The site on this target, a lytic transglycosylase domain-containing protein from Paraburkholderia, mixes aromatic and aliphatic side chains with charged ones, mostly acidic. A binder has to cover the greasy surface without leaving nearby charges buried and unpaired.

The target sequence is: MCGAAYAADDCFNEAAAYQGVNPWILRAVAWYESKGDPDAIHQNANGSIDVGQLQINSIHFGDLAREGVPHRALTDPCVNVYVAAWLLKQKMVKYGNTWRAIGAYHSESPKQRDAYARSIQHVLVGWGQLLPARQTLVADR

The starting design, a 63-residue minibinder, is: MSLLSIIYFYIKLKEGGRLNMKKKIELLEKKYEKNKDKMSPRQRRFFKKLIRKVKREYEEEKR

Predicted starting complex, target first:
């Protein structure tokens, strides 16, 4: 398979750069949600499904179709990352470049939102990508 | 034409084998020319960046 579909690292960096989001946040979300499994599909109690590495919820399928992306493309590792970056950017517009925005990727409910953000922080600390210092308000460097 | 549709088209092209690098470049350029008037300046710059990326890969392989 000449030139493999593309390295997941390239797509995280490229998608993050286009949207102005932290590429390590996207990697942490992919790890936390699916351990990087592009074929992951999970059904939620409300009947929706989550698809791919970053577990894109089916509530977004209509918006994706309007953007020209069929939902079947979400099992492509790179499409999933670009879509997740696009969704995360929308949360950053709403909440600012904050941990609240990262939690809101998962849930708008404050308790679930804030717990999710802490989970992502723990992943990043474990990777050495988030320092214990409280000198910055943004998970950026 | 949106950012996500541009990316989806690009990724589908890359799923093809490396055997058709010149064809991939041709298809990207045709898609750009057909749609450039419907793109924002930012989308045009991004699309051109993708075309340049494929051209660099092609030139590196010919060396």
């Amino acid at each position: 398979m000449c030139g493999a579909a593309y390295a997941a690292d390239d797509c995280f960096n490229e998608a993050a750069a286009y949207q102005g989001v932290n590429p390590w946040i996207l990697r942490a979300v992919a790890w936390y949600e699916s351990k990087g499994d592009p074929d992951a599909i999970h059904q939620n109690a409300n009947g929706s499904i989550d698809v791919g590495q970053l577990q894109i919820n089916s509530i977004h399928f209509g918006d994706l179709a309007r953007e020209g992306v069929p939902h079947r493309a979400l099992t492509d590792p790179c499409v999933n990352v670009y879509v997740a970056a696009w969704l995360l950017k929308q949360k950053m517009v709403k909440y600012g470049n904050t941990w609240r925005a990262i939690g809101a990727y998962h849930s708008e409910s404050p308790k679930q939102r804030d717990a999710y953000a802490r989970s992502i922080q723990h992943v990043l600390v474990g990777w050495g990508q988030l320092l214990p210092a409280r000198q910055t308000l943004v998970a950026d460097r | 034409m949106s950012l996500l549709s541009i990316i989806y088209f690009y990724i589908k092209l890359k799923e093809g084998g490396r055997l058709n690098m010149k064809k991939k470049i041709e298809l990207l350029e045709k898609k750009y020319e057909k749609n450039k008037d419907k793109m924002s300046p930012r989308q045009r710059r991004f699309f051109k960046k993708l075309i340049r990326k494929v051209k660099r890969e092609y030139e590196e392989e010919k060396r």

The binder meets the target mainly through its first and third helices, and every replacement is made in the binder. All structures and outcomes here are computed predictions, not laboratory measurements.

## Variant 1: Ile7→Trp

Ile7, in the first helix, packs against the target's Tyr82. The predicted effect of Ile7→Trp on binding is detrimental. No reliable pose emerges, so the new contacts are unknown, but an indole ring may be too bulky for this spot.

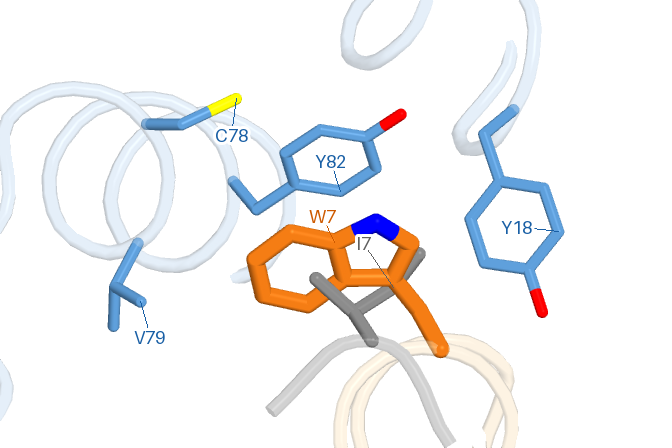
Ile7→Trp near the target's Val79 and Tyr82, with the old side chain gray, the new one orange and target residues blue. These views use one predicted model apiece and draw its polar contacts as dashes; the text follows the consensus of the predictions, so the two can differ.

## Variant 2: Phe46→Met/Lys53→Glu

In the third helix, Phe46 rests on the target's Tyr18 and Tyr82, while Lys53 forms a salt bridge with its Glu14. With the running best as the baseline, the pair sharply lowers predicted affinity. The binder cannot be placed with confidence. Losing aromatic packing and setting an acid opposite Glu14 are both plausible causes.

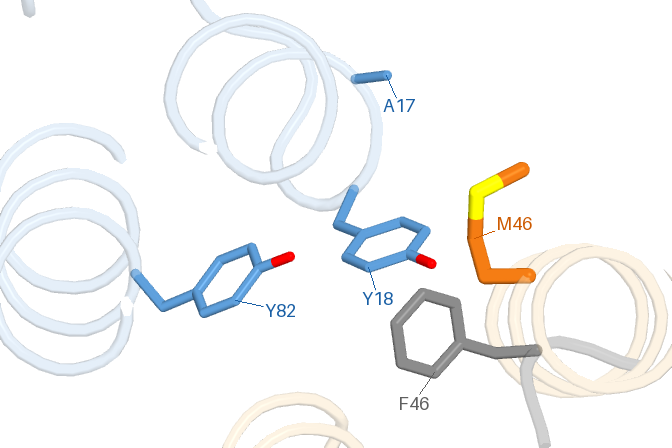
Phe46→Met beside the target's Tyr18 and Tyr82.

## Variant 3: Leu3→Glu/Tyr8→Phe

Leu3 touches the target's Tyr18, and Tyr8 lies against its Pro70 and Ala73. With Leu3→Glu/Tyr8→Phe, the modelled association seems to deteriorate badly. The pose is uncertain. A carboxylate is probably a poor substitute for leucine against an aromatic ring, although the lost hydroxyl at position 8 could also matter.

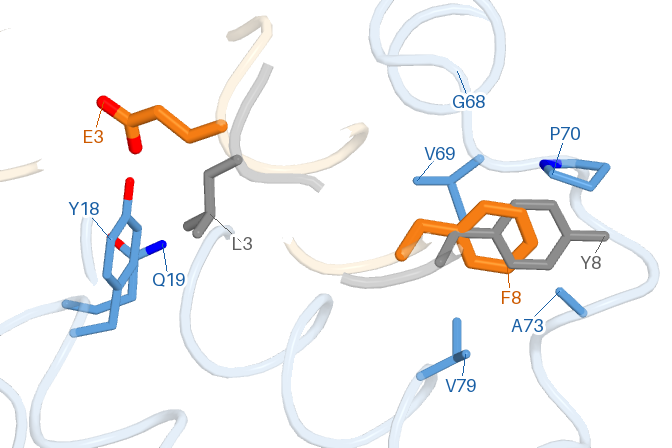
Leu3→Glu and Tyr8→Phe with the target's Tyr18, Pro70 and Ala73.

## Variant 4: Glu15→Lys/Phe46→Lys

Glu15 sits near a like charge, the target's Asp76, and Phe46 contacts the target's Tyr18 and Tyr82. The computed effect of Glu15→Lys/Phe46→Lys is strongly detrimental, and no dependable pose results. Any relief of repulsion at position 15 may be outweighed by putting a charge where the phenyl ring packed.

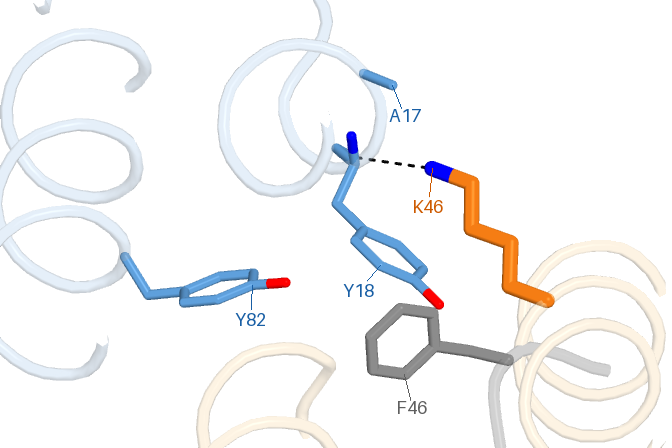
Phe46→Lys beside the target's Tyr18 and Tyr82.

## Variant 5: Arg42→Lys

Arg42, in the third helix, packs on the target's Tyr18 and hydrogen-bonds to its backbone. Relative to the running best, Arg42→Lys raises predicted affinity. Lysine makes the same interactions, so the contacts do not explain the gain. This variant becomes the running best.

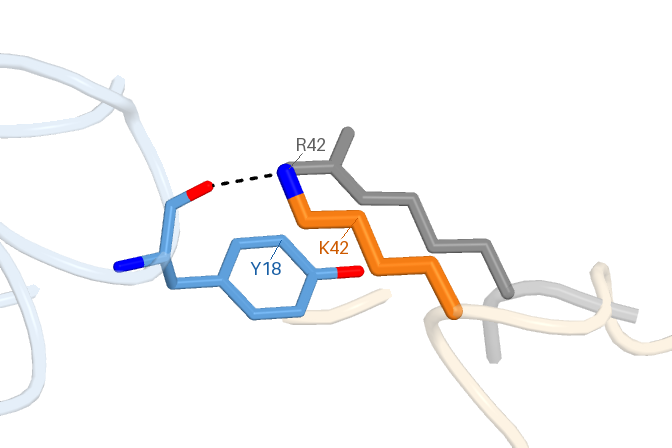
Arg42→Lys next to the target's Tyr18.

## Variant 6: Lys12→Gln

Lys12, in the first helix, holds its positive charge close to the target's Arg72. With Lys12→Gln, the modelled association seems to hold. Glutamine makes no lasting contact, and the replacement is not kept. The repulsion probably costs little, as is common for flexible charges exposed to water.

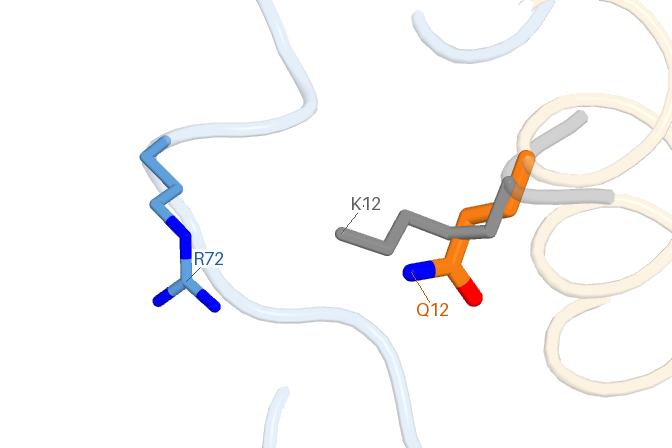
Lys12→Gln near the target's Arg72.

## Variant 7: Lys49→Ile

Lys49, in the third helix, only grazes the target's Glu14. The predicted effect of Lys49→Ile is severely detrimental, leaving no trustworthy pose. So faint a contact does not account for this, though the lysine's charge may help steady this design near an acidic surface.

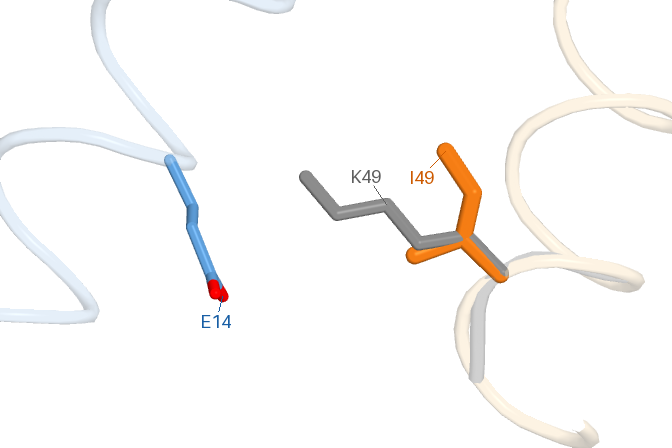
Lys49→Ile near the target's Glu14, with the variant superimposed on the earlier design's pose.

## Variant 8: Ile11→Val/Lys53→Arg/Arg63→Gln

Ile11 packs against the target's Cys78 and Val79. In the running best, Lys53 only brushes the target's Glu14, and the terminal Arg63 has no steady partner. Against that baseline, the three replacements raise predicted affinity.

Val11 now touches the target's Asp76 and Val79, and the binder's Ile7 also reaches Val79. Arg53 forms a salt bridge with Glu14, while Gln63 stays uninvolved. Closer packing and a firmer ion pair may both contribute, and all three replacements are carried forward.

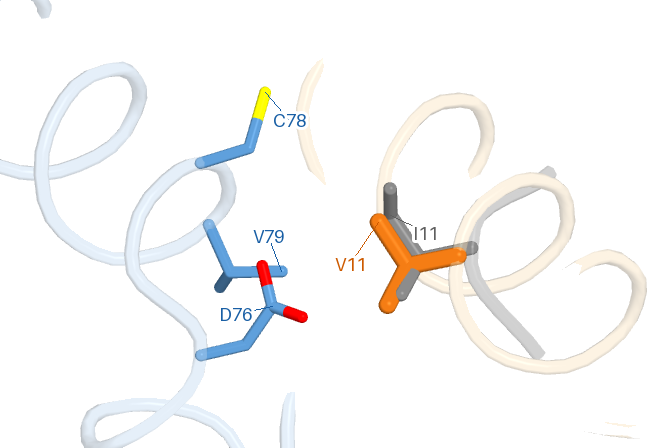
Ile11→Val with the target's Asp76, Cys78 and Val79.

## Variant 9: Glu15→Asn/Phe46→Tyr

Glu15 still lies near the target's Asp76, and Phe46 against its Tyr18 and Tyr82. With Glu15→Asn/Phe46→Tyr, the modelled association seems to deteriorate. Yet Asn15 hydrogen-bonds to Asp76, and Tyr46 keeps the packing while adding a hydrogen bond to Tyr82. These contacts do not explain the loss, although a new hydrogen bond may fail to repay the cost of stripping water from its partners.

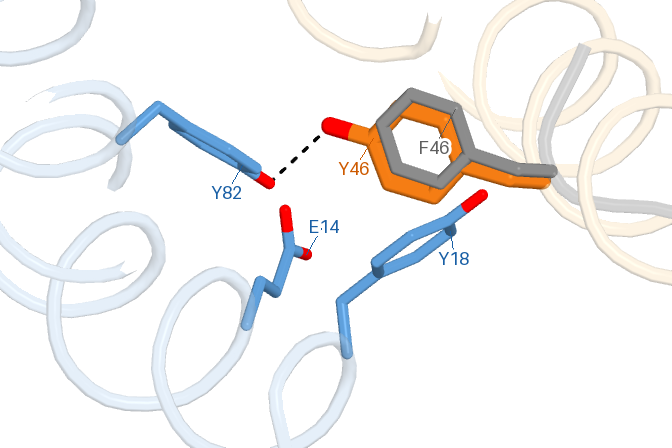
Phe46→Tyr with the target's Glu14, Tyr18 and Tyr82.

## Variant 10: Leu3→Tyr/Tyr8→Ala

Leu3 now packs against the target's Tyr18 and Tyr82, and Tyr8 covers its Pro70 and Ala73. The predicted effect of Leu3→Tyr/Tyr8→Ala is favorable, and both are carried forward.

The pose shifts. Tyr3 keeps leucine's partners, adds the target's Trp86 and hydrogen-bonds to the backbone of Tyr82, while Ala8 sits against the target's Gly68. The binder's Tyr10 reaches the target's Val79, Val11 gains Ala73, and the binder's Lys14 forms a salt bridge with Asp76. In exchange, the binder's Ser2 loses its hydrogen bonds to the target's Glu67, and Leu4 leaves Tyr82. Adding a ring at one position and removing one at the other probably lets the first helix settle into a better fit.

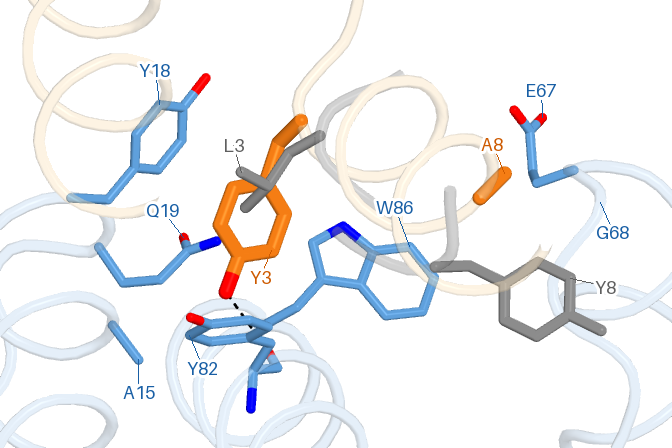
Leu3→Tyr and Tyr8→Ala with the target's Tyr18, Gly68, Tyr82 and Trp86.

## Variant 11: Lys42→Glu

Lys42 lies against the target's Tyr18 and hydrogen-bonds to its backbone. Compared with the running best, Lys42→Glu keeps predicted affinity at baseline and is not adopted. Glutamate retains the packing but loses the hydrogen bond, suggesting that neither this bond nor the positive charge is essential here.

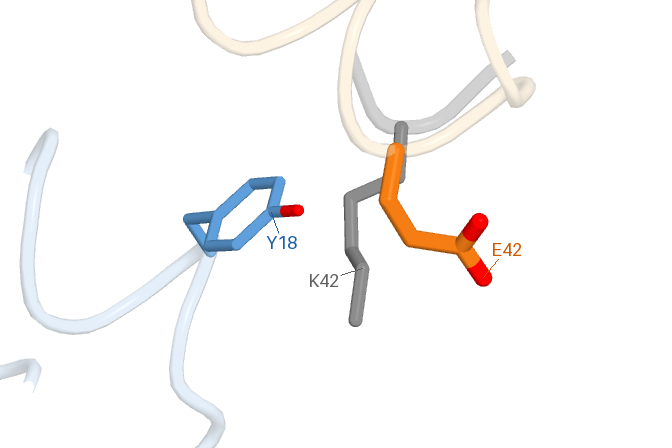
Lys42→Glu next to the target's Tyr18.

## Variant 12: Lys42→Glu/Arg53→Leu/Arg56→Phe

Lys42 still contacts the target's Tyr18. Arg53 now packs on the target's Cys11 and Cys78, pairs with its Glu14 and hydrogen-bonds to its Tyr82, while Arg56 pairs with the target's Asp10. With these three replacements, the modelled association seems to deteriorate sharply.

Glu42 keeps only its packing. Leu53 touches the target's Ala7 and Cys78, Phe56 touches its Gly3 and Tyr6, and the binder's Phe46 loses contact with Glu14. Since Lys42→Glu alone is neutral, the likely cause is trading the arginines' salt bridges for nonpolar contacts.

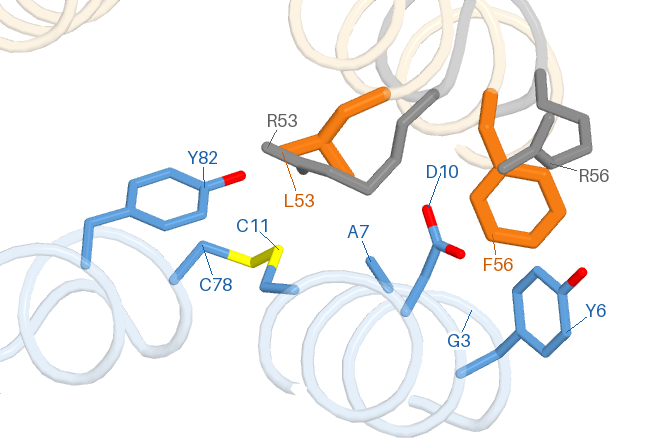
Arg53→Leu and Arg56→Phe with the target's Tyr6, Ala7, Asp10 and Cys78.

## Variant 13: Arg53→Asn

Arg53 links the target's Cys11, Cys78, Glu14 and Tyr82. The computed effect of Arg53→Asn is detrimental. Asparagine hydrogen-bonds to Glu14 and Tyr82, but offers neither a salt bridge nor packing on the cysteines. This lone replacement suggests that hydrogen bonds cannot stand in for arginine's charge and reach.

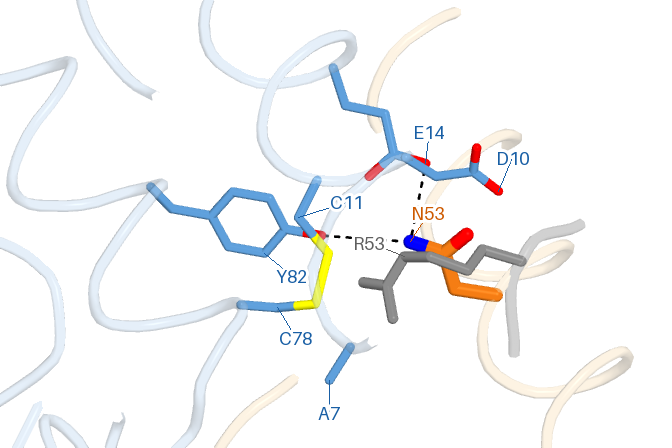
Arg53→Asn with the target's Cys11, Glu14, Cys78 and Tyr82.

## Variant 14: Ala8→Phe/Val11→Leu

Ala8 faces the target's Gly68, and Val11 nestles against its Pro70, Ala73 and Val79. Relative to the running best, Ala8→Phe/Val11→Leu greatly lowers predicted affinity. Phe8 still touches Gly68, Leu11 exchanges Pro70 for the target's Val69, and the binder's Arg53 loses the target's Cys78. The extra bulk at either position may lever the binder away from its close fit.

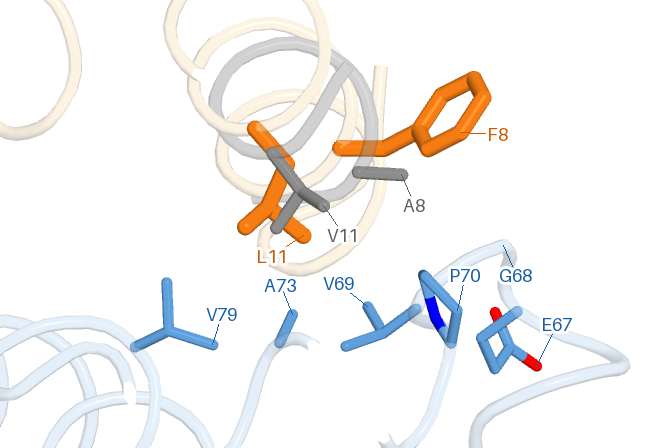
Ala8→Phe and Val11→Leu with the target's Gly68, Val69, Pro70, Ala73 and Val79.

## Variant 15: Tyr3→Glu/Ala8→Ser/Arg53→Lys

Tyr3 contacts the target's Tyr18, Tyr82 and Trp86, Ala8 touches its Gly68, and Arg53 spans its Cys11, Cys78, Glu14 and Tyr82. With all three replaced, the modelled association seems to deteriorate steeply.

Glu3 loses both the packing and the hydrogen bond with Tyr82, Ser8 stays on Gly68, and Lys53 keeps only the Glu14 salt bridge. The binder's Lys42 also loses its hydrogen bond to Tyr18. Releasing Tyr82 from both helices is a plausible cause, but no single replacement can be blamed.

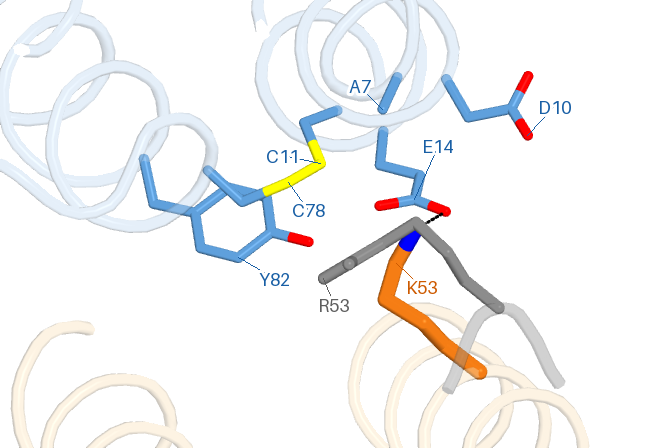
Arg53→Lys with the target's Cys11, Glu14, Cys78 and Tyr82.

## Variant 16: Lys49→Ile

In the current running best, Lys49 packs against the target's Glu14. The predicted effect of Lys49→Ile is neutral, and it is not kept. Isoleucine also packs on Glu14, though the binder's Phe46 loses that residue and Arg53 loses the target's Cys11. The same replacement carried a large predicted penalty in variant 7, so the interactions gained since may make this lysine dispensable.

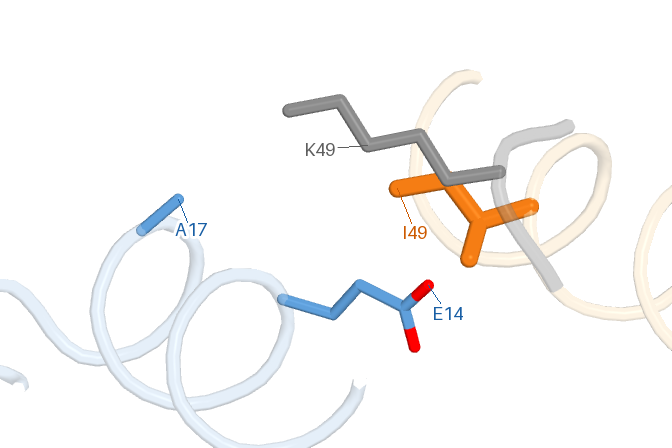
Lys49→Ile near the target's Glu14 and Ala17.

## Variant 17: Leu4→Ile/Glu15→Asp

Leu4 packs on the target's Leu64, Glu67 and Trp86, and Glu15 now forms a salt bridge with its Arg72. With the running best as the baseline, Leu4→Ile/Glu15→Asp leaves predicted affinity about level and is not adopted. Ile4 swaps Leu64 for the target's Val69, and Asp15 keeps the salt bridge. Both positions seem to tolerate a change of shape that preserves their chemistry.

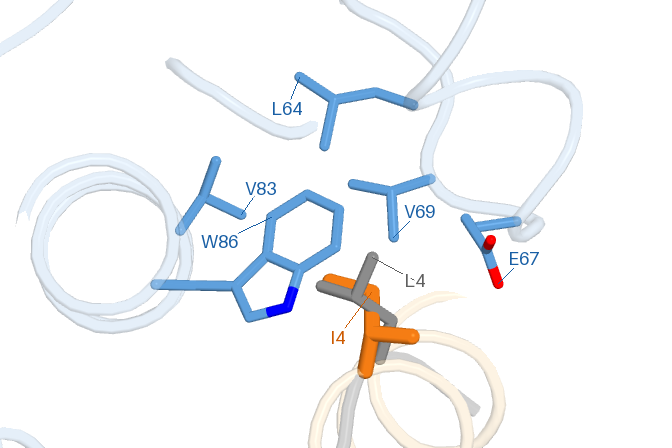
Leu4→Ile with the target's Leu64, Glu67, Val69 and Trp86.

## What the target asks of a binder

The best design overall is variant 10, carrying Leu3→Tyr/Tyr8→Ala/Ile11→Val/Arg42→Lys/Lys53→Arg/Arg63→Gln. Its interface is modelled with confidence, and it is predicted to bind far better than the start.

Its sequence is: MSYLSIIAFYVKLKEGGRLNMKKKIELLEKKYEKNKDKMSPKQRRFFKKLIRRVKREYEEEKQ

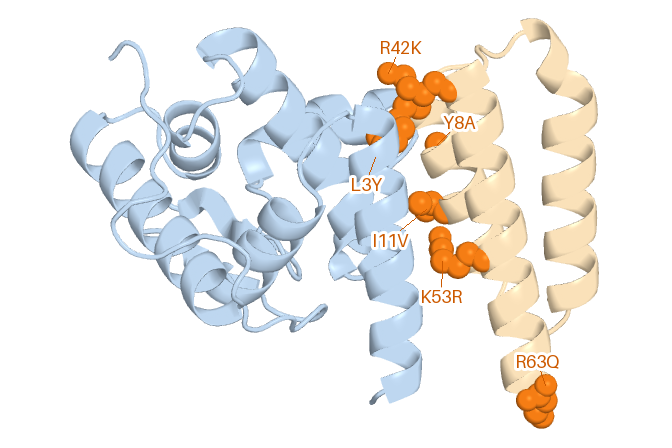
The final complex, with the target pale blue, the binder pale orange and side chains that differ from the start shown as orange spheres.

The predictions favor covering the target's Tyr18, Tyr82 and Trp86 with tyrosine at binder position 3 and phenylalanine at 46, supported by aliphatic residues at 4 and 7. They favor small side chains, alanine at 8 and valine at 11, where the first helix crosses the target's Gly68, Pro70, Ala73 and Val79. Much of this evidence comes from combined replacements, so individual contributions remain uncertain.

Around that core, they favor complementary charges. Arginine at 53 has the clearest support, pairing with the target's Glu14 while reaching its Tyr82, Cys11 and Cys78. The binder's Arg56, Lys14 and Glu15 pair with the target's Asp10, Asp76 and Arg72, respectively. Lysine is preferred to arginine at 42, where glutamate is also tolerated, and position 49 accepts isoleucine only in the improved interface.

The predictions argue against tryptophan at 7, added bulk at 8 and 11 together, charges at 3 or 46, and giving up the arginines that face the target's acidic patch.